# Nanobody replacements against bacterial DNA-binding protein HU

Target, HU: MSETYNKKLLSESIAGKLDISKKQANEFIETFLDEVKEILENKGTVDLAGFGKFEVRHRAERDGFNPQTKEKIRIAASHSVGFKPAKALKDAVK

Starting nanobody (numbered sequentially, not by an antibody scheme): QVQLQESGGGLVQAGGSLRLSCAASGSISDNDFVGWYRQAPGKQREFVAISFEFVDDYAGSVKGRFTISRDNAKNTVYLQMNSLEPEDTAVYYCNVLKSSDLYWGQGTQVTVSA

Modelled complex:
């Protein structure tokens, strides 16, 4: 059966491996995620060698068509978050 | 197998600074957890600082005074200790968690006199 790890369970695992408190491990995880979020908010890239890359993908503003009104419309630019696993990570799960 | 050797300890007056170094016999990368711990006489070893990737964190008692850093090209971890107080007197150990194996150094003595 597969297991789903949440932040609590991950914190417990990390705390045990590093001999730190669960509170310290959770604080570290939260800080790491906040840093990733801030970098992505600024459209930066987080490249974790051997693990993967977090990036923001940009979809440019473009023309579209509203089939109900039969009018041209302008579709706004948008952003999304992507994760590209490194080869080592992809190989690890084969 | 990674061997770790701390250096840079010594005697310093309160308010002073020291920089500890931890040389590793093998490679250290950003995806290895590196850390500093300390043990005062008659006490259990306690967490001081940890670094992983671009994130560093500290025990509350040293936050703002101590800075962990590393130079992966030299396989060396550092601890800059500023505004030292007698309560910082301890043997300081570095460690590295690499592929689920935790490696410890031998320790370096830091003594802070009033």
């Amino acid at each position: 059966m597969s297991e789903t790890y949440n932040k609590k369970l991950l914190s417990e695992s990390i705390a045990g491996k590093l001999d730190i408190s669960k509170k310290q491990a959770n604080e570290f995880i939260e800080t790491f995620l906040d840093e990733v979020k801030e970098i992505l908010e600024n459209k930066g890239t987080v490249d974790l060698a051997g693990f993967g890359k977090f990036e923001v993908r940009h979809r440019a503003e473009r023309d579209g068509f509203n089939p109900q009104t039969k009018e041209k419309i302008r579709i706004a630019a948008s952003h999304s978050v992507g994760f590209k696993p490194a080869k080592a990570l992809k190989d690890a799960v084969k | 197998q990674v061997q770790l050797q701390e250096s840079g300890g010594g005697l310093v007056q309160a308010g002073g600074s020291l920089r500890l170094s931890c040389a590793a016999s093998g490679s250290i990368s950003d995806n290895d957890f590196v850390g500093w711990y300390r043990q005062a006489p008659g006490k259990q070893r306690e967490f001081v600082a940890i670094s992983f990737e671009f994130v560093d964190d500290y025990a509350g008692s040293v936050k703002g005074r101590f800075t962990i850093s590393r130079d992966n090209a030299k396989n060396t971890v550092y601890l800059q200790m500023n505004s030292l107080e007698p309560e910082d007197t301890a043997v300081y150990y570095c460690n590295v968690l690499k592929s689920s194996d935790l490696y410890w150094g031998q320790g370096t003595q830091v003594t802070v006199s009033a």

All structures and outcomes here are model predictions, with no binding experiment behind them.

## Round 1: N31->L

The starting nanobody is the first template. The model cannot place it reliably on HU, so its CDR1 residue N31 has no known partner. Leucine here underperforms in silico. Placement stays uncertain, leaving no contacts to explain why.

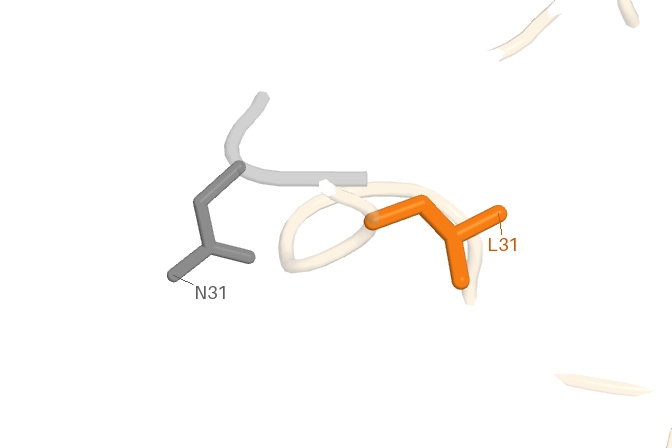
N31->L, old binder overlaid on the new pose, with the old side chain gray, the new orange, and no HU residue (otherwise blue) near enough to draw. Dashes in these pictures mark polar contacts in a single prediction; the text counts only contacts that most of the models share.

## Round 2: V55->Y

Binder V55, in CDR2, likewise has no assignable contacts. The larger tyrosine is computed to be unfavorable. With the complex still undefined, the cause is unclear.

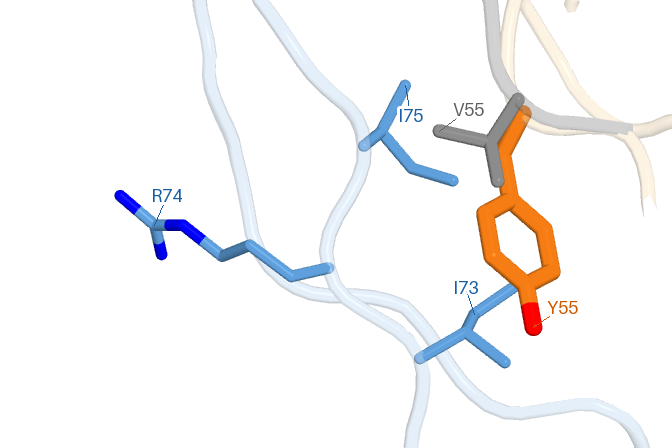
V55->Y, old binder overlaid on the new pose, near HU I73, R74 and I75.

## Round 3: L97->N

This replacement puts a polar amide at CDR3 position 97, whose leucine has no established partner. The variant underperforms in silico and yields no dependable pose to interpret.

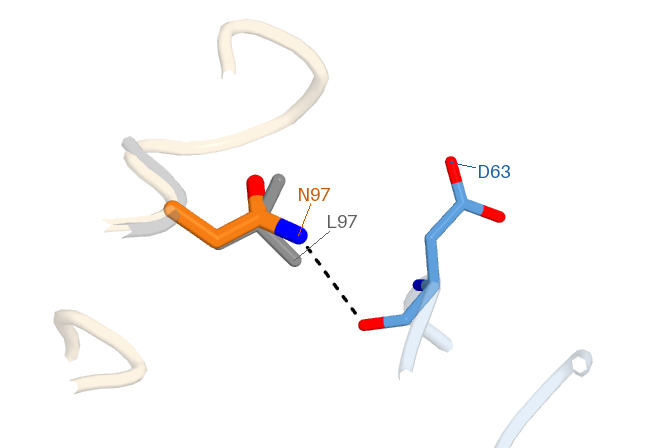
L97->N, old binder overlaid on the new pose, near HU D63.

## Round 4: F54->Y

A hydroxyl is added to CDR2 residue F54, whose contacts are also undetermined. The computed effect is unfavorable, and the nanobody again finds no settled site.

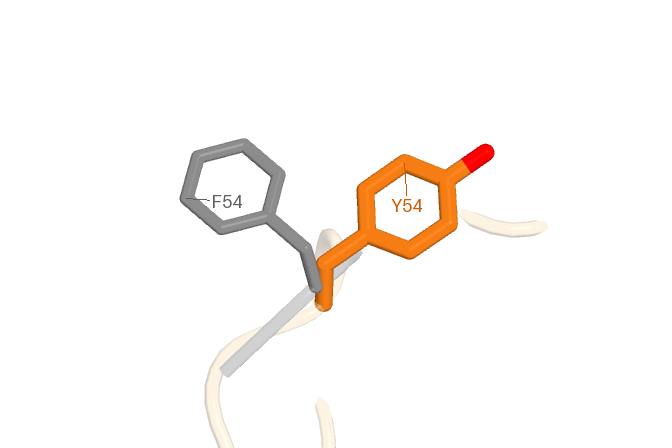
F54->Y, old binder overlaid on the new pose, with no HU residue in drawing range.

## Round 5: I50->L

Binder I50, in CDR2, has no identifiable partner. Its isomer leucine outperforms it in silico and enters the template. A credible pose emerges, with L50 against the helical HU residues L18 and F28. Moving the side-chain branch farther from the backbone may improve the fit to this hydrophobic surface.

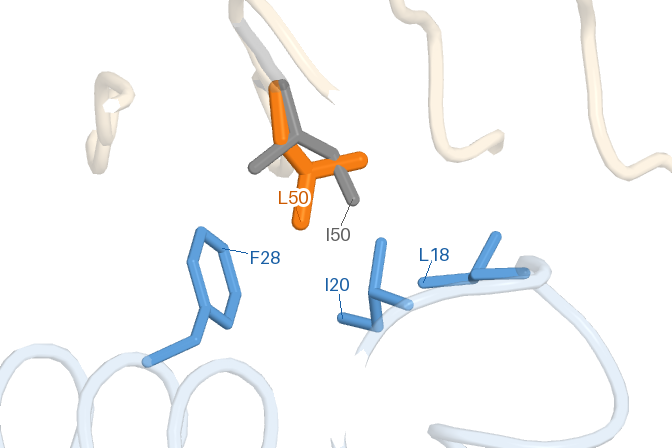
I50->L with HU L18, I20 and F28.

## Round 6: D57->V

CDR2 residue D57 touches HU F28 and sits near the similarly negative HU E27. Valine is computed to be about neutral and is not kept. It retains the F28 contact, so removing the charge repulsion apparently achieves little by itself.

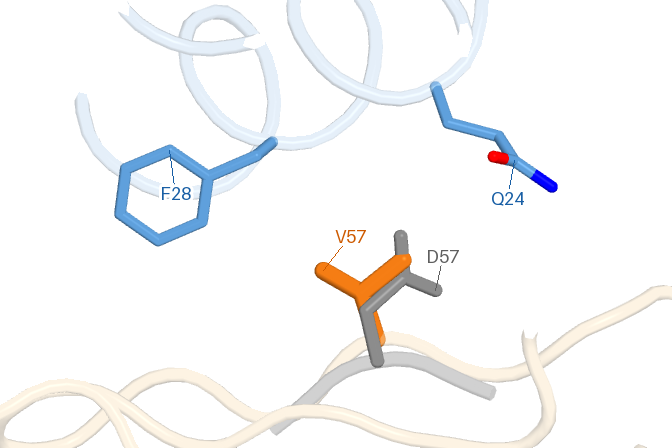
D57->V with HU Q24 and F28.

## Round 7: F52->P

Binder F52, in CDR2, rests against HU F28 and F32, one helical turn apart. Proline underperforms by a wide margin in silico. The pose becomes unreliable, perhaps because the aromatic packing is gone, though proline also constrains the backbone.

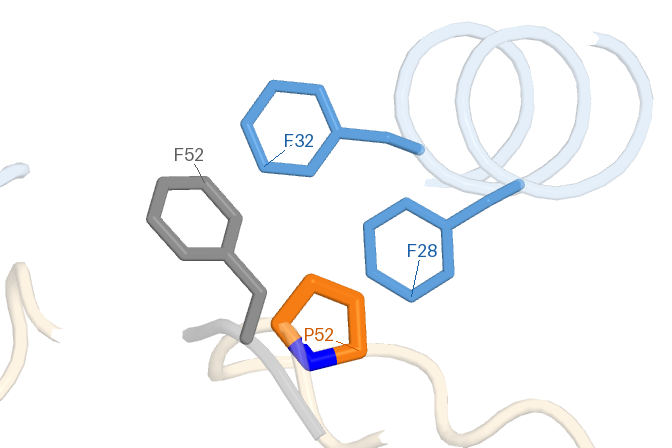
F52->P, overlaid on the earlier pose, with HU F28 and F32.

## Round 8: F52->Q

Glutamine now takes the place of the binder ring that meets HU F28 and F32. The prediction is strongly unfavorable, and the model can no longer position the nanobody. Glutamine lacks proline's backbone restriction, which points to the missing ring as the shared problem.

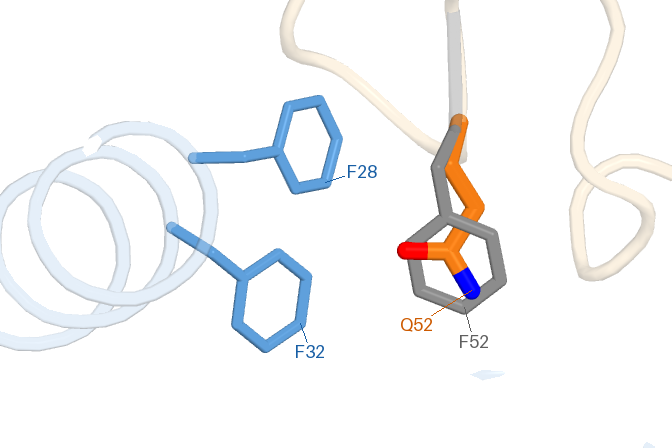
F52->Q, overlaid on the earlier pose, with HU F28 and F32.

## Round 9: D57->Y

Binder D57, beside HU F28 and the acidic E27, becomes tyrosine. This variant greatly outperforms the template in silico and succeeds it. Y57 lies along HU Q24, E27 and F28 and hydrogen-bonds to E27, while binder F54 picks up HU V36. Since valine also removes the charge, the gain probably comes from tyrosine's broad ring and hydrogen bond.

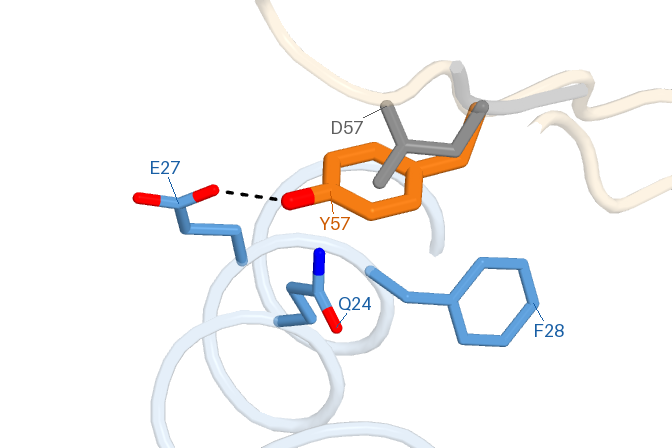
D57->Y with HU Q24, E27 and F28.

## Round 10: F52->G

Glycine removes the binder side chain that contacts HU F28 and F32. Even with Y57 present, the replacement is computed to be highly unfavorable, and no trustworthy pose remains. Rigid, polar and minimal substitutes all fare alike, suggesting that F52 is a hydrophobic anchor.

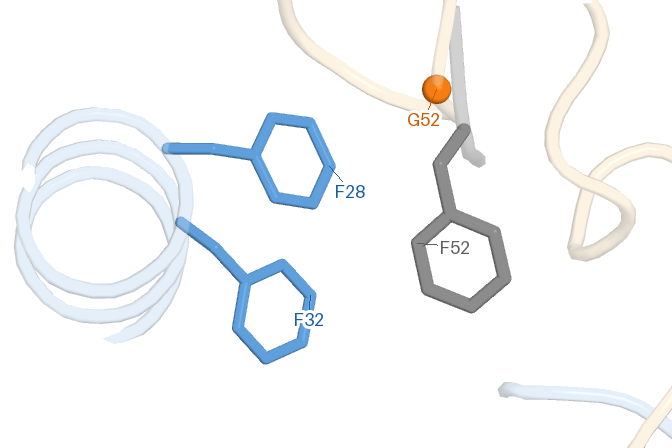
F52->G with HU F28 and F32.

## Round 11: E53->Y + S100->N

CDR2 residue E53 lies against HU F32 and L48, while CDR3 residue S100 has no persistent partner. The pair is computed to be favorable, and both join the template.

Y53 keeps the glutamate's contacts, adds HU A49 and hydrogen-bonds to its backbone. N100 hydrogen-bonds to HU K17. Binder F54 trades HU V36 for L48, and binder L50 loses HU L18. An aromatic ring plausibly suits this nonpolar patch better than a carboxylate, but neither replacement is tested alone, so the credit cannot be divided.

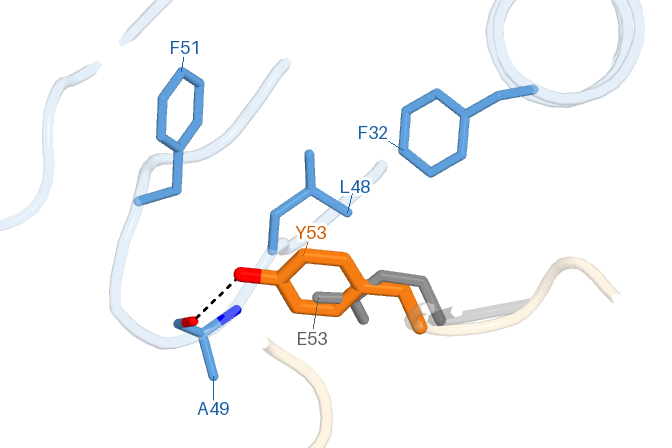
E53->Y with HU F32, L48, A49 and F51.

## Round 12: F54->T

Binder F54 spans HU's helical F32, E35 and I39 and its strand residues V46 and L48. Threonine performs about equally in silico and is not adopted. T54 holds no lasting contact, so the contacts do not explain the tie. The neighboring residues may suffice to hold the pose.

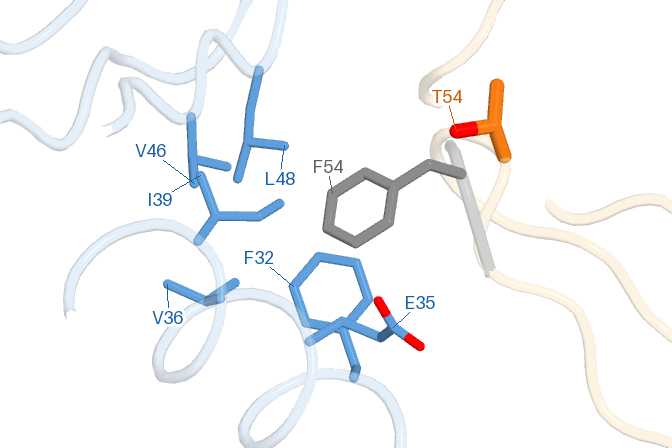
F54->T with HU F32, E35, V36, I39, V46 and L48.

## Round 13: F33->Y

In CDR1, F33 contacts HU L18 and F28. With tyrosine, the design underperforms in silico. Y33 keeps L18 but loses F28, and binder F54 loses HU I39. The hydroxyl may be hard to accommodate in this hydrophobic cluster.

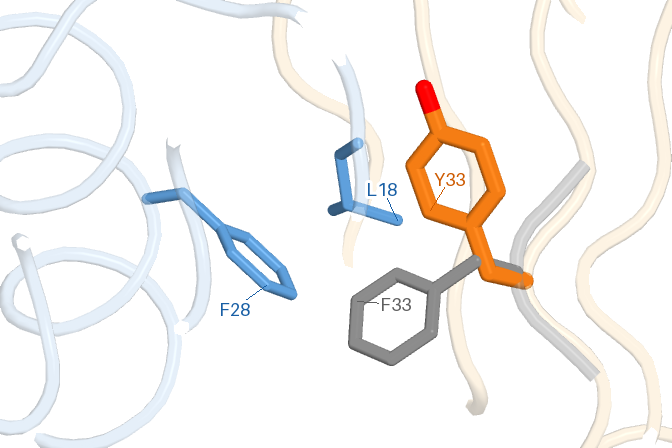
F33->Y with HU L18 and F28.

## Round 14: D101->T

CDR3 residue D101 makes no consistent contact with HU. Threonine leaves the prediction essentially unchanged, and the template stands. T101 also stays clear of HU, which probably explains the indifference.

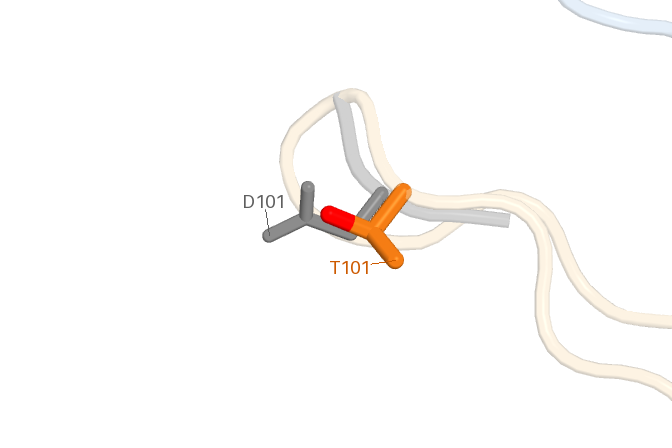
D101->T, with no HU residue in drawing range.

## Round 15: N31->L + D56->T

Binder N31 grazes HU A49, and CDR2 residue D56 has no regular partner. The combination comes out level in silico and is not carried forward. L31 meets HU G50, T56 brushes HU T31, and binder L50 regains HU L18. These additions may be too peripheral to matter, or their effects may cancel.

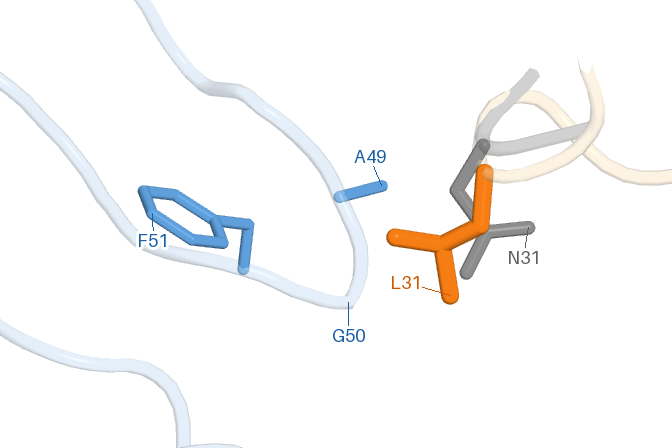
N31->L with HU A49, G50 and F51.

## Round 16: F54->Y + V55->F

Binder F54 covers HU F32, E35, I39, V46 and L48, while binder V55 nestles against HU F28, T31 and F32. Together the replacements are computed to be unfavorable.

Y54 only skims HU D47, F55 retains just HU F32, and binder F52 and Y53 both lose F32. Added bulk may crowd the loop away from the helix. Given the tolerated F54->T, lost packing at position 54 seems an insufficient explanation, but neither replacement is isolated on this template.

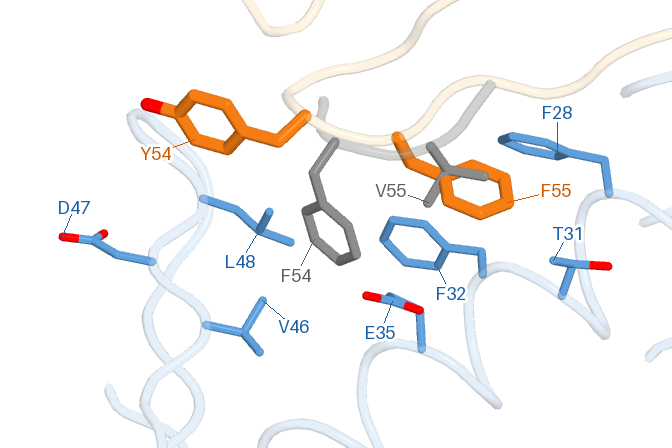
F54->Y + V55->F with HU F28, T31, F32, E35, V46, D47 and L48.

## The resulting design

The best design is the round 11 template, carrying I50->L + E53->Y + D57->Y + S100->N. It far outperforms the starting nanobody in silico, although its predicted interface is only moderately confident.

Sequence: QVQLQESGGGLVQAGGSLRLSCAASGSISDNDFVGWYRQAPGKQREFVALSFYFVDYYAGSVKGRFTISRDNAKNTVYLQMNSLEPEDTAVYYCNVLKSNDLYWGQGTQVTVSA

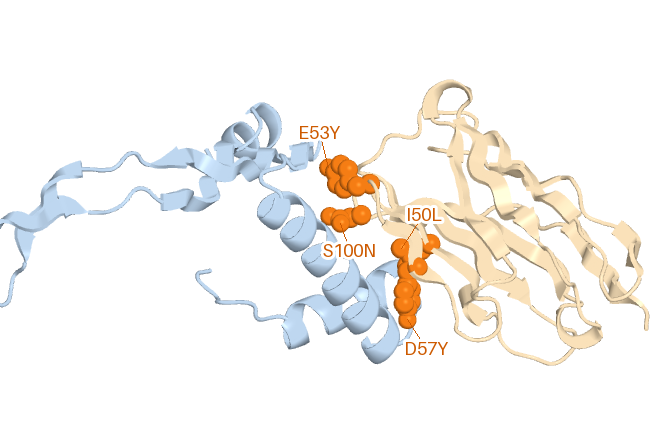
The final complex, with HU pale blue, the nanobody pale orange and the replaced side chains as orange spheres.

## What HU wants from a binder

The predictions favor hydrophobic coverage of HU L18, F28 and F32, largely by CDR2. They favor phenylalanine at binder positions 52 and 33, leucine at 50 and a compact valine at 55, all meeting HU F28.

Around this core, they favor side chains that can hydrogen-bond. Binder Y57, the clearest single gain, both packs against the helix and bonds to HU E27. Binder Y53 and N100, supported only as a pair, bond to HU's A49 backbone and K17.

Binder L97 also contacts HU K17 and L18. In the untested framework, Y37 bonds to the HU L18 backbone and touches I20, while F47 meets HU I20 and Q24.

The predictions argue against proline, glutamine or glycine at binder position 52, a hydroxyl on F33, and enlarging 54 and 55 together. Threonine is tolerated at 54 and 101, and the tolerance at 54 shows that a residue with extensive modelled contacts need not be essential.